The target was a restriction endonuclease from Bacillaceae.

Target sequence: MKWSGHDFEHFLAPLFETHGFKASVTQGSGDYGADLILKNRRKKYVVQAKCYSSNIGIAAVQQAVGAVNFYNANGAMVVTNRYFTKQAEKLAKANNVKLINRTELSDMICKYHRQRKRQLLEVEN

Starting binder sequence: MSVKEYKKAMSKADDKFEKAYKKFRKAIEKGEDEKKVNRLQEKMFKASPKSMGIKKKLAKAAQ

A model of the two together, with the target as the first chain:
């Protein structure tokens, strides 16, 4: 897949919104370790978004952990179109970082399309 | 383009996504090779941006 990191981030924002978040893409790629900021009623999360041709290692998790303090967030996530290495999974577990891999991402997109299909029937002119 | 036309286009895009998603998940479950899984994922993503773009156009048309 040949998406730029910026394209991937803008694809993810509406996706997270269908899952109960208010989503914003940060200015400039990788600014202070967060590509998106997610908020719900009570919590803020920083997100690292990686659209790569290979599996995601610990560096993305480390960046997400670092961004928590800078953005005064309650938690961190890493999202990818691939899988995570075992080392990345271990580090994420140790730091309570939520990981969203290729399979989970596809399920989120599916939920978006099904939810939109339902909303389409309810849209007024 | 009318609201009715946008709704029809969105329904078609959602159907294309659903077909691609099912094939993608089946390929993962079967343990298909990475090249095939990547191709199916690209197909699924391609269908998604088109669907998302139609939602924005529909909102404009409803103004």
């Amino acid at each position: 897949m040949k998406w730029s990191g910026h394209d991937f981030e803008h694809f993810l924002a509406p996706l997270f919104e269908t899952h109960g978040f208010k989503a914003s893409v940060t200015q400039g790629s990788g600014d202070y370790g967060a590509d998106l900021i997610l908020k719900n009623r009570r919590k803020k999360y920083v997100v690292q978004a990686k659209c790569y041709s290979s599996n995601i290692g610990i560096a993305a998790v480390q960046q997400a952990v670092g961004a928590v303090n800078f953005y005064n967030a309650n938690g961190a996530m890493v999202v990818t179109n691939r899988y995570f290495t075992k080392q990345a999974e271990k580090l994420a577990k140790a730091n309570n970082v939520k990981l969203i891999n290729r399979t989970e991402l596809s399920d989120m997109i599916c939920k978006y399309h099904r939810q939109r299909k339902r909303q389409l029937l309810e849209v007024e002119n | 383009m009318s609201v009715k036309e946008y709704k029809k286009a969105m329904s078609k895009a959602d159907d294309k996504f659903e077909k691609a998603y099912k094939k993608f998940r089946k390929a993962i479950e079967k343990g298909e090779d990475e090249k095939k899984v990547n191709r199916l994922q690209e197909k699924m993503f391609k269908a998604s941006p088109k669907s998302m773009g139609i939602k924005k156009k529909l909102a404009k048309a409803a103004q």

None of these binders was made or tested; all structures and binding effects are computed predictions.

Trial 1 made two swaps in the binder's first helix, V3T and R25S. V3 had no steady contact, while R25 lay against target T103 and formed a salt bridge with target D107. Think of the pair as a large predicted downgrade from the starting design, which remained the running best. Neither new residue held on to the target. Losing the charge pair with D107 was the likelier cause, though the swaps were not tried separately.

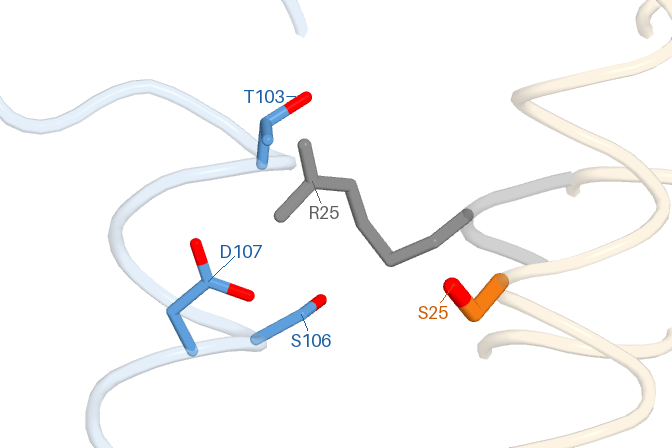
R25S beside target T103, S106 and D107, with the old side chain gray, the new one orange and target residues blue. Only one of the repeated predictions is pictured each time, with dashes for its possible hydrogen bonds; the description keeps to bonds found in a majority of the models.

Trial 2 tried F45R in the second helix, where the phenylalanine nestled among target M1, F11, N81, L105 and I109. Modeling suggested that the binder roughly retained its affinity, and the swap was not kept. The arginine left that mostly hydrophobic patch for target K2 and W3. New packing by binder P49 and I54 on target R116 may have compensated.

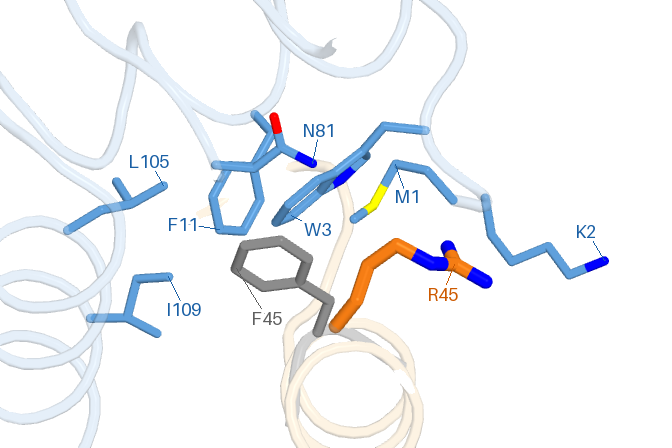
F45R with target M1, K2, W3, F11, N81, L105 and I109.

Trial 3 made S11L in the first helix, where the serine only grazed target L120. The variant was predicted to be better able to bind, and it became the running best. The leucine rested on target K117, L120 and L121. A larger nonpolar side chain probably suited the two leucines and the hydrocarbon stem of the lysine.

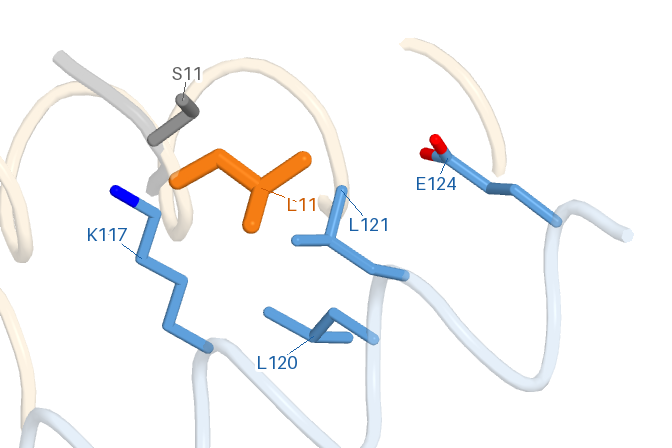
S11L with target K117, L120, L121 and E124.

Trial 4 combined L11A, at the leucine covering target K117, L120 and L121, with R25K, at the arginine paired with target D107. The pair amounted to a predicted downgrade and was dropped. K25 preserved the salt bridge, but A11 scarcely reached target L120. This pointed to lost packing at position 11, without clearing R25K.

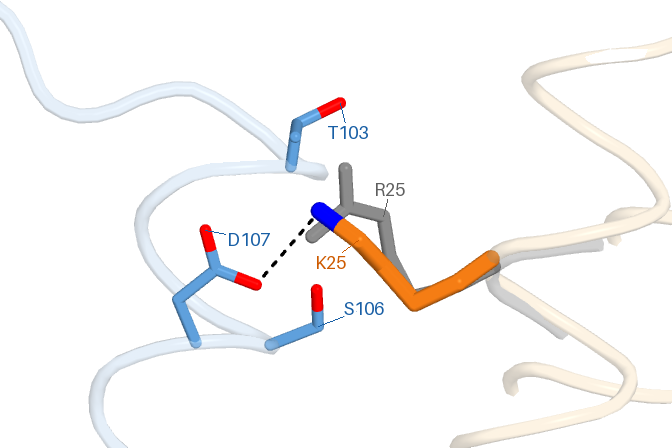
R25K with target T103, S106 and D107.

Trial 5 tried Q41E in the second helix. The glutamine hydrogen-bonded to target R102 and the backbone of target N81. In the model, affinity stayed about level, and the running best stood. E41 formed salt bridges with target R82 and R102, while binder E34 lost its own with R82. The acid may simply have taken over a partner that was already served.

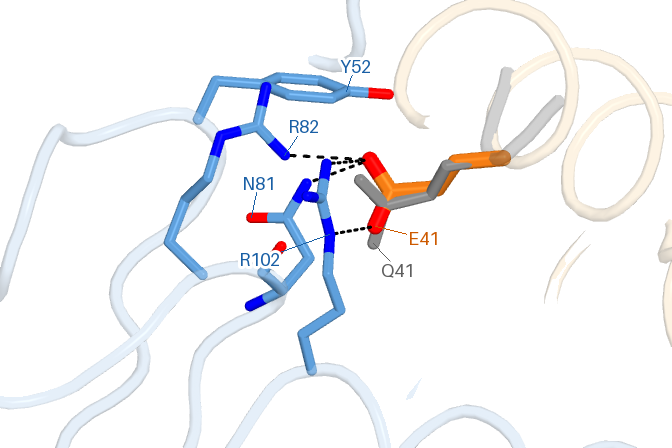
Q41E with target Y52, N81, R82 and R102.

Trial 6 paired L11N with D14A. L11 sat on target K117, L120 and L121; D14 lay against target H113 and K117, hydrogen-bonding to the histidine and forming a salt bridge with target R116. This variant was expected to be less able to bind and was set aside. Both replacements merely brushed the target, so the loss plausibly came from thinning this stretch of the interface, in unknown shares.

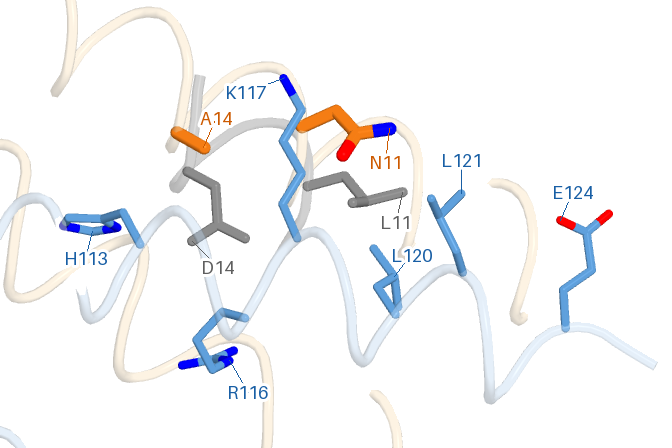
D14A and L11N with target H113, R116, K117, L120, L121 and E124.

Trial 7 made D14V and I28Y. The aspartate engaged target H113, R116 and K117, and the isoleucine leaned on target R102. Think of these as a neutral pair for predicted binding; neither was kept. V14 gave up the polar bonds but still packed against target H113 and K117, and Y28 reached target Y83 and T103. Bulk may have mattered more than charge at position 14, unless the tyrosine masked a loss.

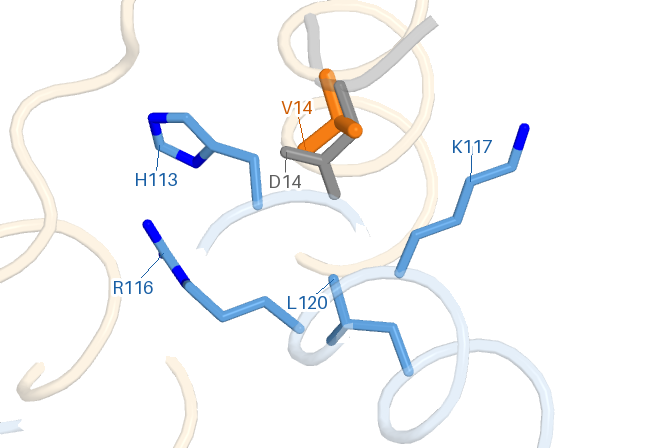
D14V with target H113, R116, K117 and L120.

Trial 8 introduced Q41Y and M52Y in the second helix. Q41 hydrogen-bonded to target N81 and R102, and M52 rested on target F11, L15 and Y112. Modeling suggested little change in affinity, leaving the running best in place. Y41 packed against the glutamine's former partners, while the binder's Y52 only skimmed target H10, F11 and P14. The contacts did not explain why these losses cost so little.

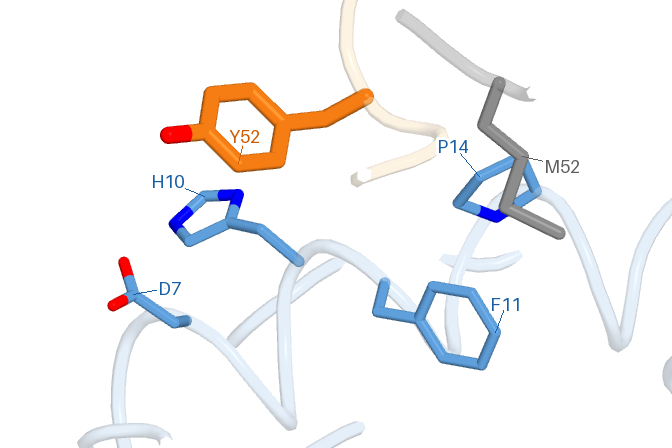
M52Y with target D7, H10, F11 and P14, the old binder laid onto the new pose.

Trial 9 combined Y21R in the first helix with K55Y in the second. Y21 lay on target S106 and C110 and hydrogen-bonded to target D107; K55 had no lasting contact in the running best. The variant was predicted to be far better able to bind and became the running best. Y55 settled against target Y112, H113, R116 and L120, with a hydrogen bond to H113. R21 still touched target C110 but sat near the like charge of target R114. Binder V3 and K7 also gained contacts with the target's tail, including N125. The newly engaged aromatic ring seemed the likelier source of the gain, but neither swap was tested alone.

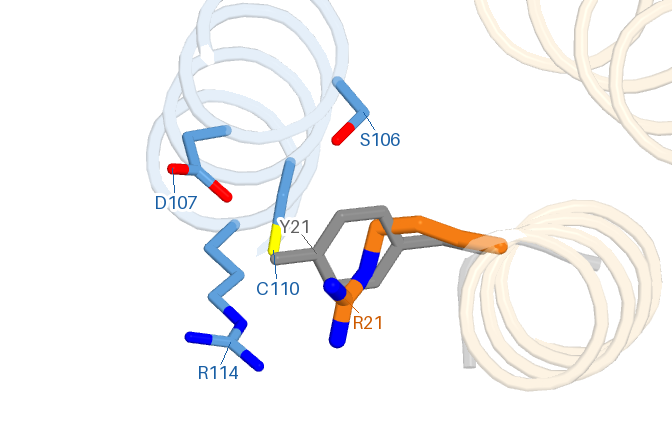
Y21R with target S106, D107, C110 and R114.

Trial 10 tried D14G, at an aspartate that now just packed against target K117. It came out as a large predicted downgrade and was discarded. The glycine made no steady contact, and binder V3 and K7 lost contacts with the target's tail. Glycine offers no side chain and tends to loosen helices, which may explain why it fared so much worse than valine had.

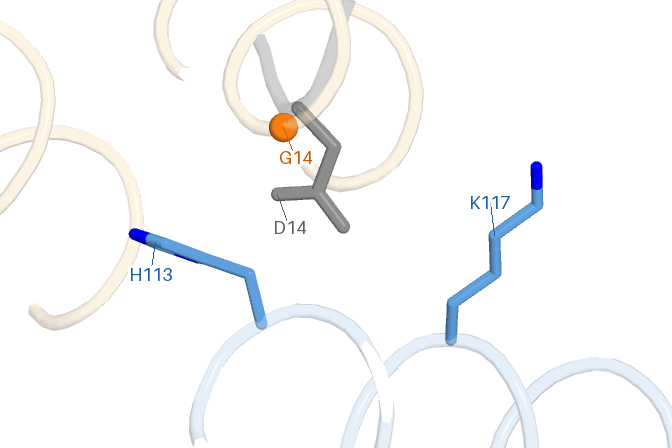
D14G with target H113 and K117.

Trial 11 made F45Y and S51K in the second helix. F45 touched target W3, N81, L105 and I109, and S51 barely reached target H113. Modeling suggested a steep loss of affinity, so neither was kept. Y45 retained most of the ring's contacts but lost target L105, and K51 pressed on target H113. A hydroxyl in a greasy patch or a lysine near the target's basic helix could have been responsible. Since arginine had been tolerated at position 45, polarity there was an incomplete explanation.

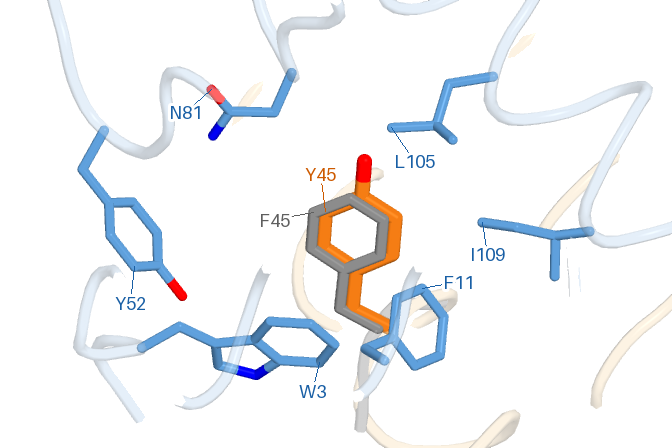
F45Y with target W3, F11, Y52, N81, L105 and I109.

Trial 12 paired E42K with P49V, both in the second helix. E42 hydrogen-bonded to target Y52, and P49 sat on target W3 and F11. The variant was expected to be better able to bind and became the running best. K42 just grazed target M1, V49 kept the contact with target F11, and binder R21 gained a hydrogen bond to the backbone of target S106. The swapped residues' contacts did not account for the gain; removing a mid-helix proline may have steadied the binder.

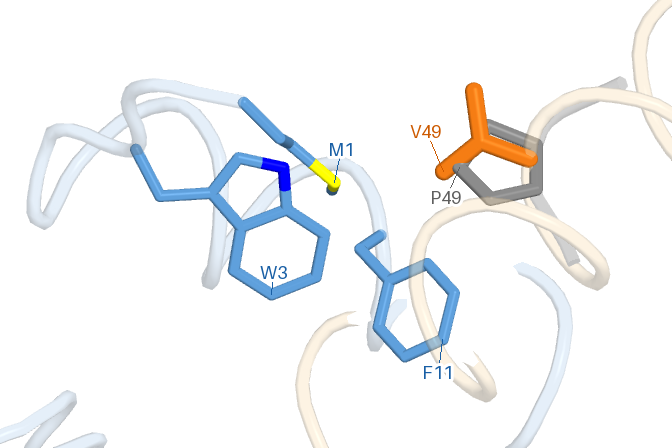
P49V with target M1, W3 and F11.

Trial 13 tried F24I in the first helix, where the ring lay against target R102 and S106. Think of this swap as a large predicted downgrade; it was not kept. The isoleucine made no steady contact, binder R21 and R25 lost their hydrogen bonds to target S106, and R25 lost its salt bridge to target D107. The shorter, branched side chain apparently could not reach the target or support its neighbors.

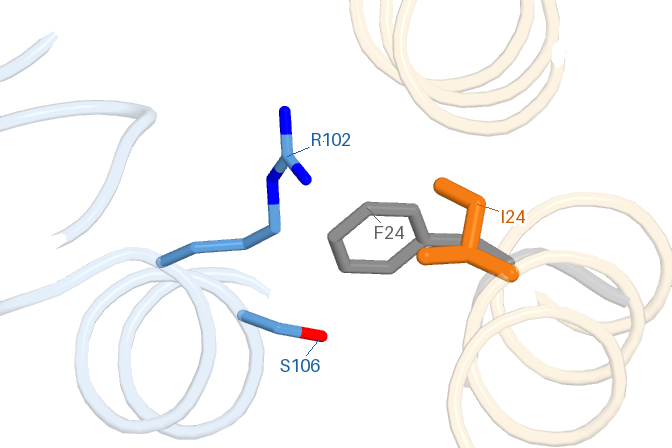
F24I with target R102 and S106.

Trial 14 made F24Q, at the same ring on target R102 and S106. In the model, the binder lost much of its affinity, and the running best stood. The glutamine hardly touched target R102, and binder V3 and K7 lost contacts with the target's tail. With nonpolar and polar replacements both costly, the broad aromatic face itself seemed to matter.

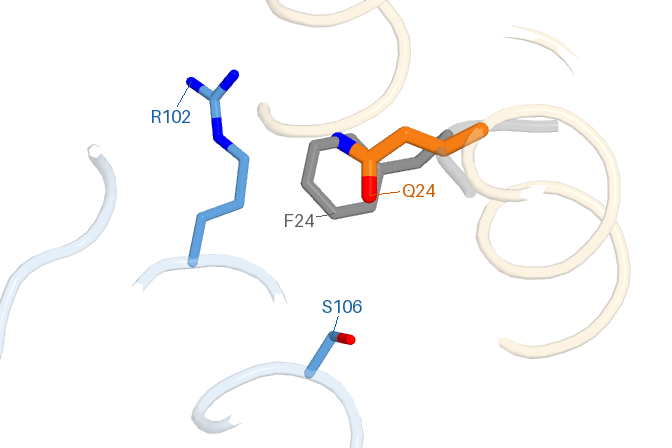
F24Q with target R102 and S106.

Trial 15 combined F24Q with M52Y. F24 covered target R102 and S106, and M52 touched target F11 and Y112. The variant was predicted to be far less able to bind and was dropped. Q24 again made only glancing contact, while the binder's Y52 packed on target P14 and Y112. F24Q alone had been enough for a large drop, so the tyrosine offered no evident rescue.

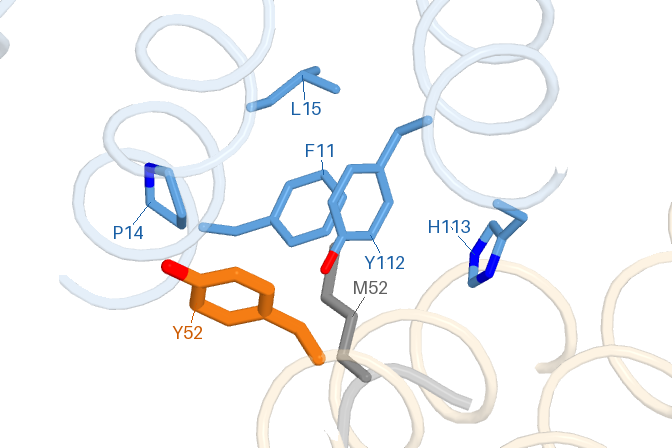
M52Y with target F11, P14, L15, Y112 and H113.

Trial 16 made L11D and N38D. L11 rested on target K117 and L121, and N38, in the second helix, hydrogen-bonded to target R82 and R102. The pair was roughly neutral for predicted binding and was not carried forward. D11 formed a salt bridge with target K117, and D38 formed one with target R82. Charge pairing may have replaced the lost packing and hydrogen bonds, an option that alanine and asparagine at position 11 had lacked.

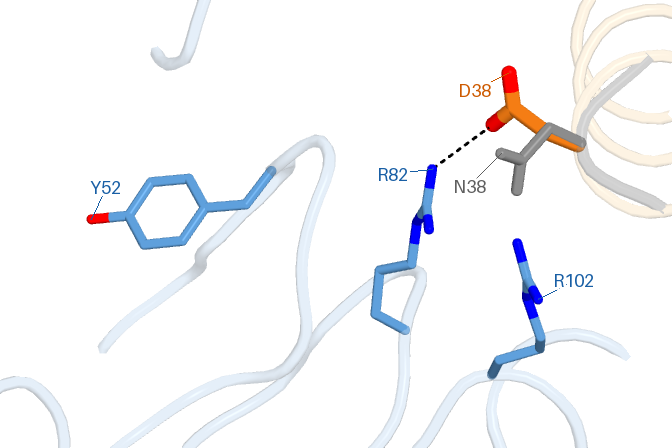
N38D with target Y52, R82 and R102.

Trial 17 tried Y55P and A62S toward the end of the second helix. Y55 lay against target Y112, H113, R116 and L120, and A62 touched target V123. Modeling suggested that the binder lost affinity, and both swaps were dropped. Neither replacement kept a steady contact, and binder V3 and K7 again lost contacts with the tail. This fitted a useful role for Y55, although proline could also have bent the helix and A62S may have contributed.

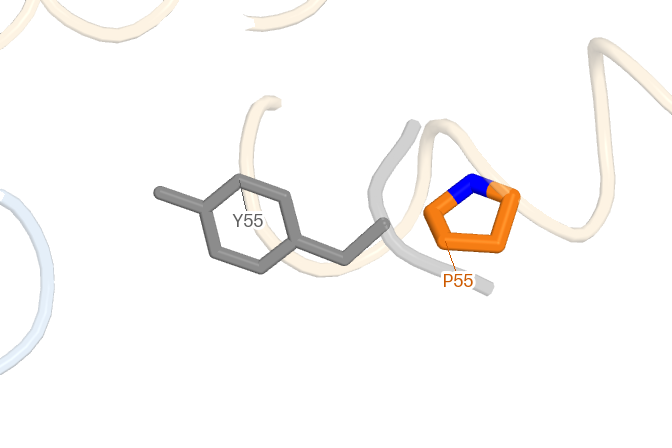
Y55P with the old binder laid onto the new pose and no target residue near enough to be drawn.

Trial 18 paired F24I with S48D. F24 lay on target R102 and S106; S48, in the second helix, fitted against target F11 and H113 and hydrogen-bonded to the histidine. The variant was expected to be far less able to bind and was not kept. The model could not place it reliably, so no new contacts could be read. F24I had already been very costly alone, leaving the aspartate's effect unknown.

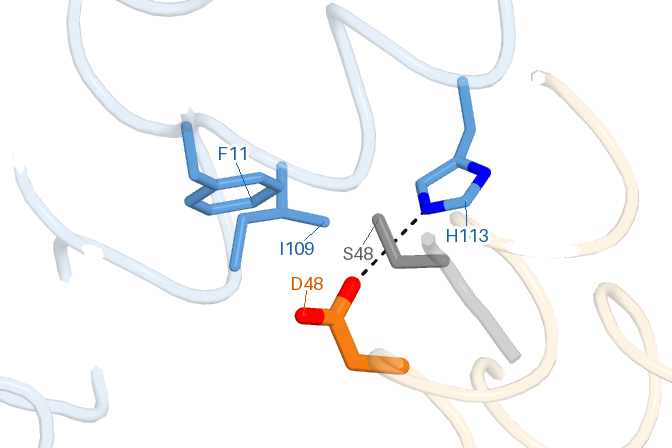
S48D with target F11, I109 and H113.

The best design overall came from trial 12 and carried S11L, Y21R, E42K, P49V and K55Y. It was predicted to bind far better than the starting design, with a confidently modeled interface.

Final binder sequence: MSVKEYKKAMLKADDKFEKARKKFRKAIEKGEDEKKVNRLQKKMFKASVKSMGIYKKLAKAAQ

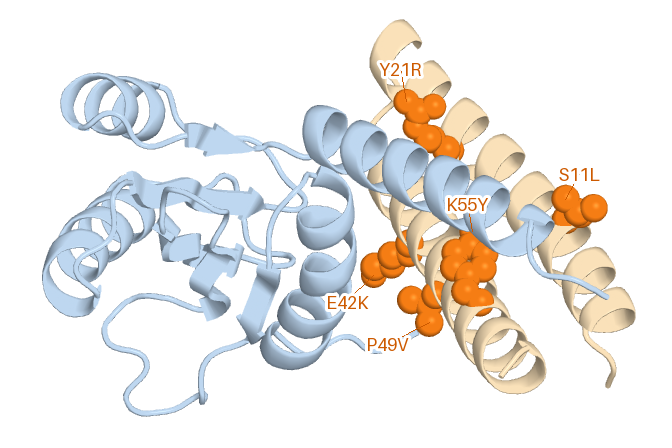
The whole final complex, with the target pale blue, the binder pale orange and side chains that differ from the start as orange spheres.

For this target, the predictions favored two intact helices bearing large side chains along the target's helix from R102 to L121. The clearest preferences were an aromatic ring at binder position 24, against target R102 and S106, and a real side chain at 14, against target K117, where aspartate or valine served. Leucine at 11 improved on serine, and aspartate appeared able to stand in for it. Evidence from paired swaps also favored a positive residue at 25 facing target D107, tyrosine at 55 against target Y112, H113, R116 and L120 (together with arginine at 21), and valine at 49 (together with lysine at 42).

In the final model, binder F17, F45, V49 and M52 covered the nonpolar surface around target F11 and I109, while binder E34, N38 and Q41 offered acidic or polar groups to target R82 and R102. Further acids at 38 or 41 brought no clear predicted gain. The predictions argued against isoleucine or glutamine at 24 and glycine at 14. Less certainly, they disfavored small or uncharged polar residues at 11, serine at 25, proline at 55, and the combination of F45Y with S51K.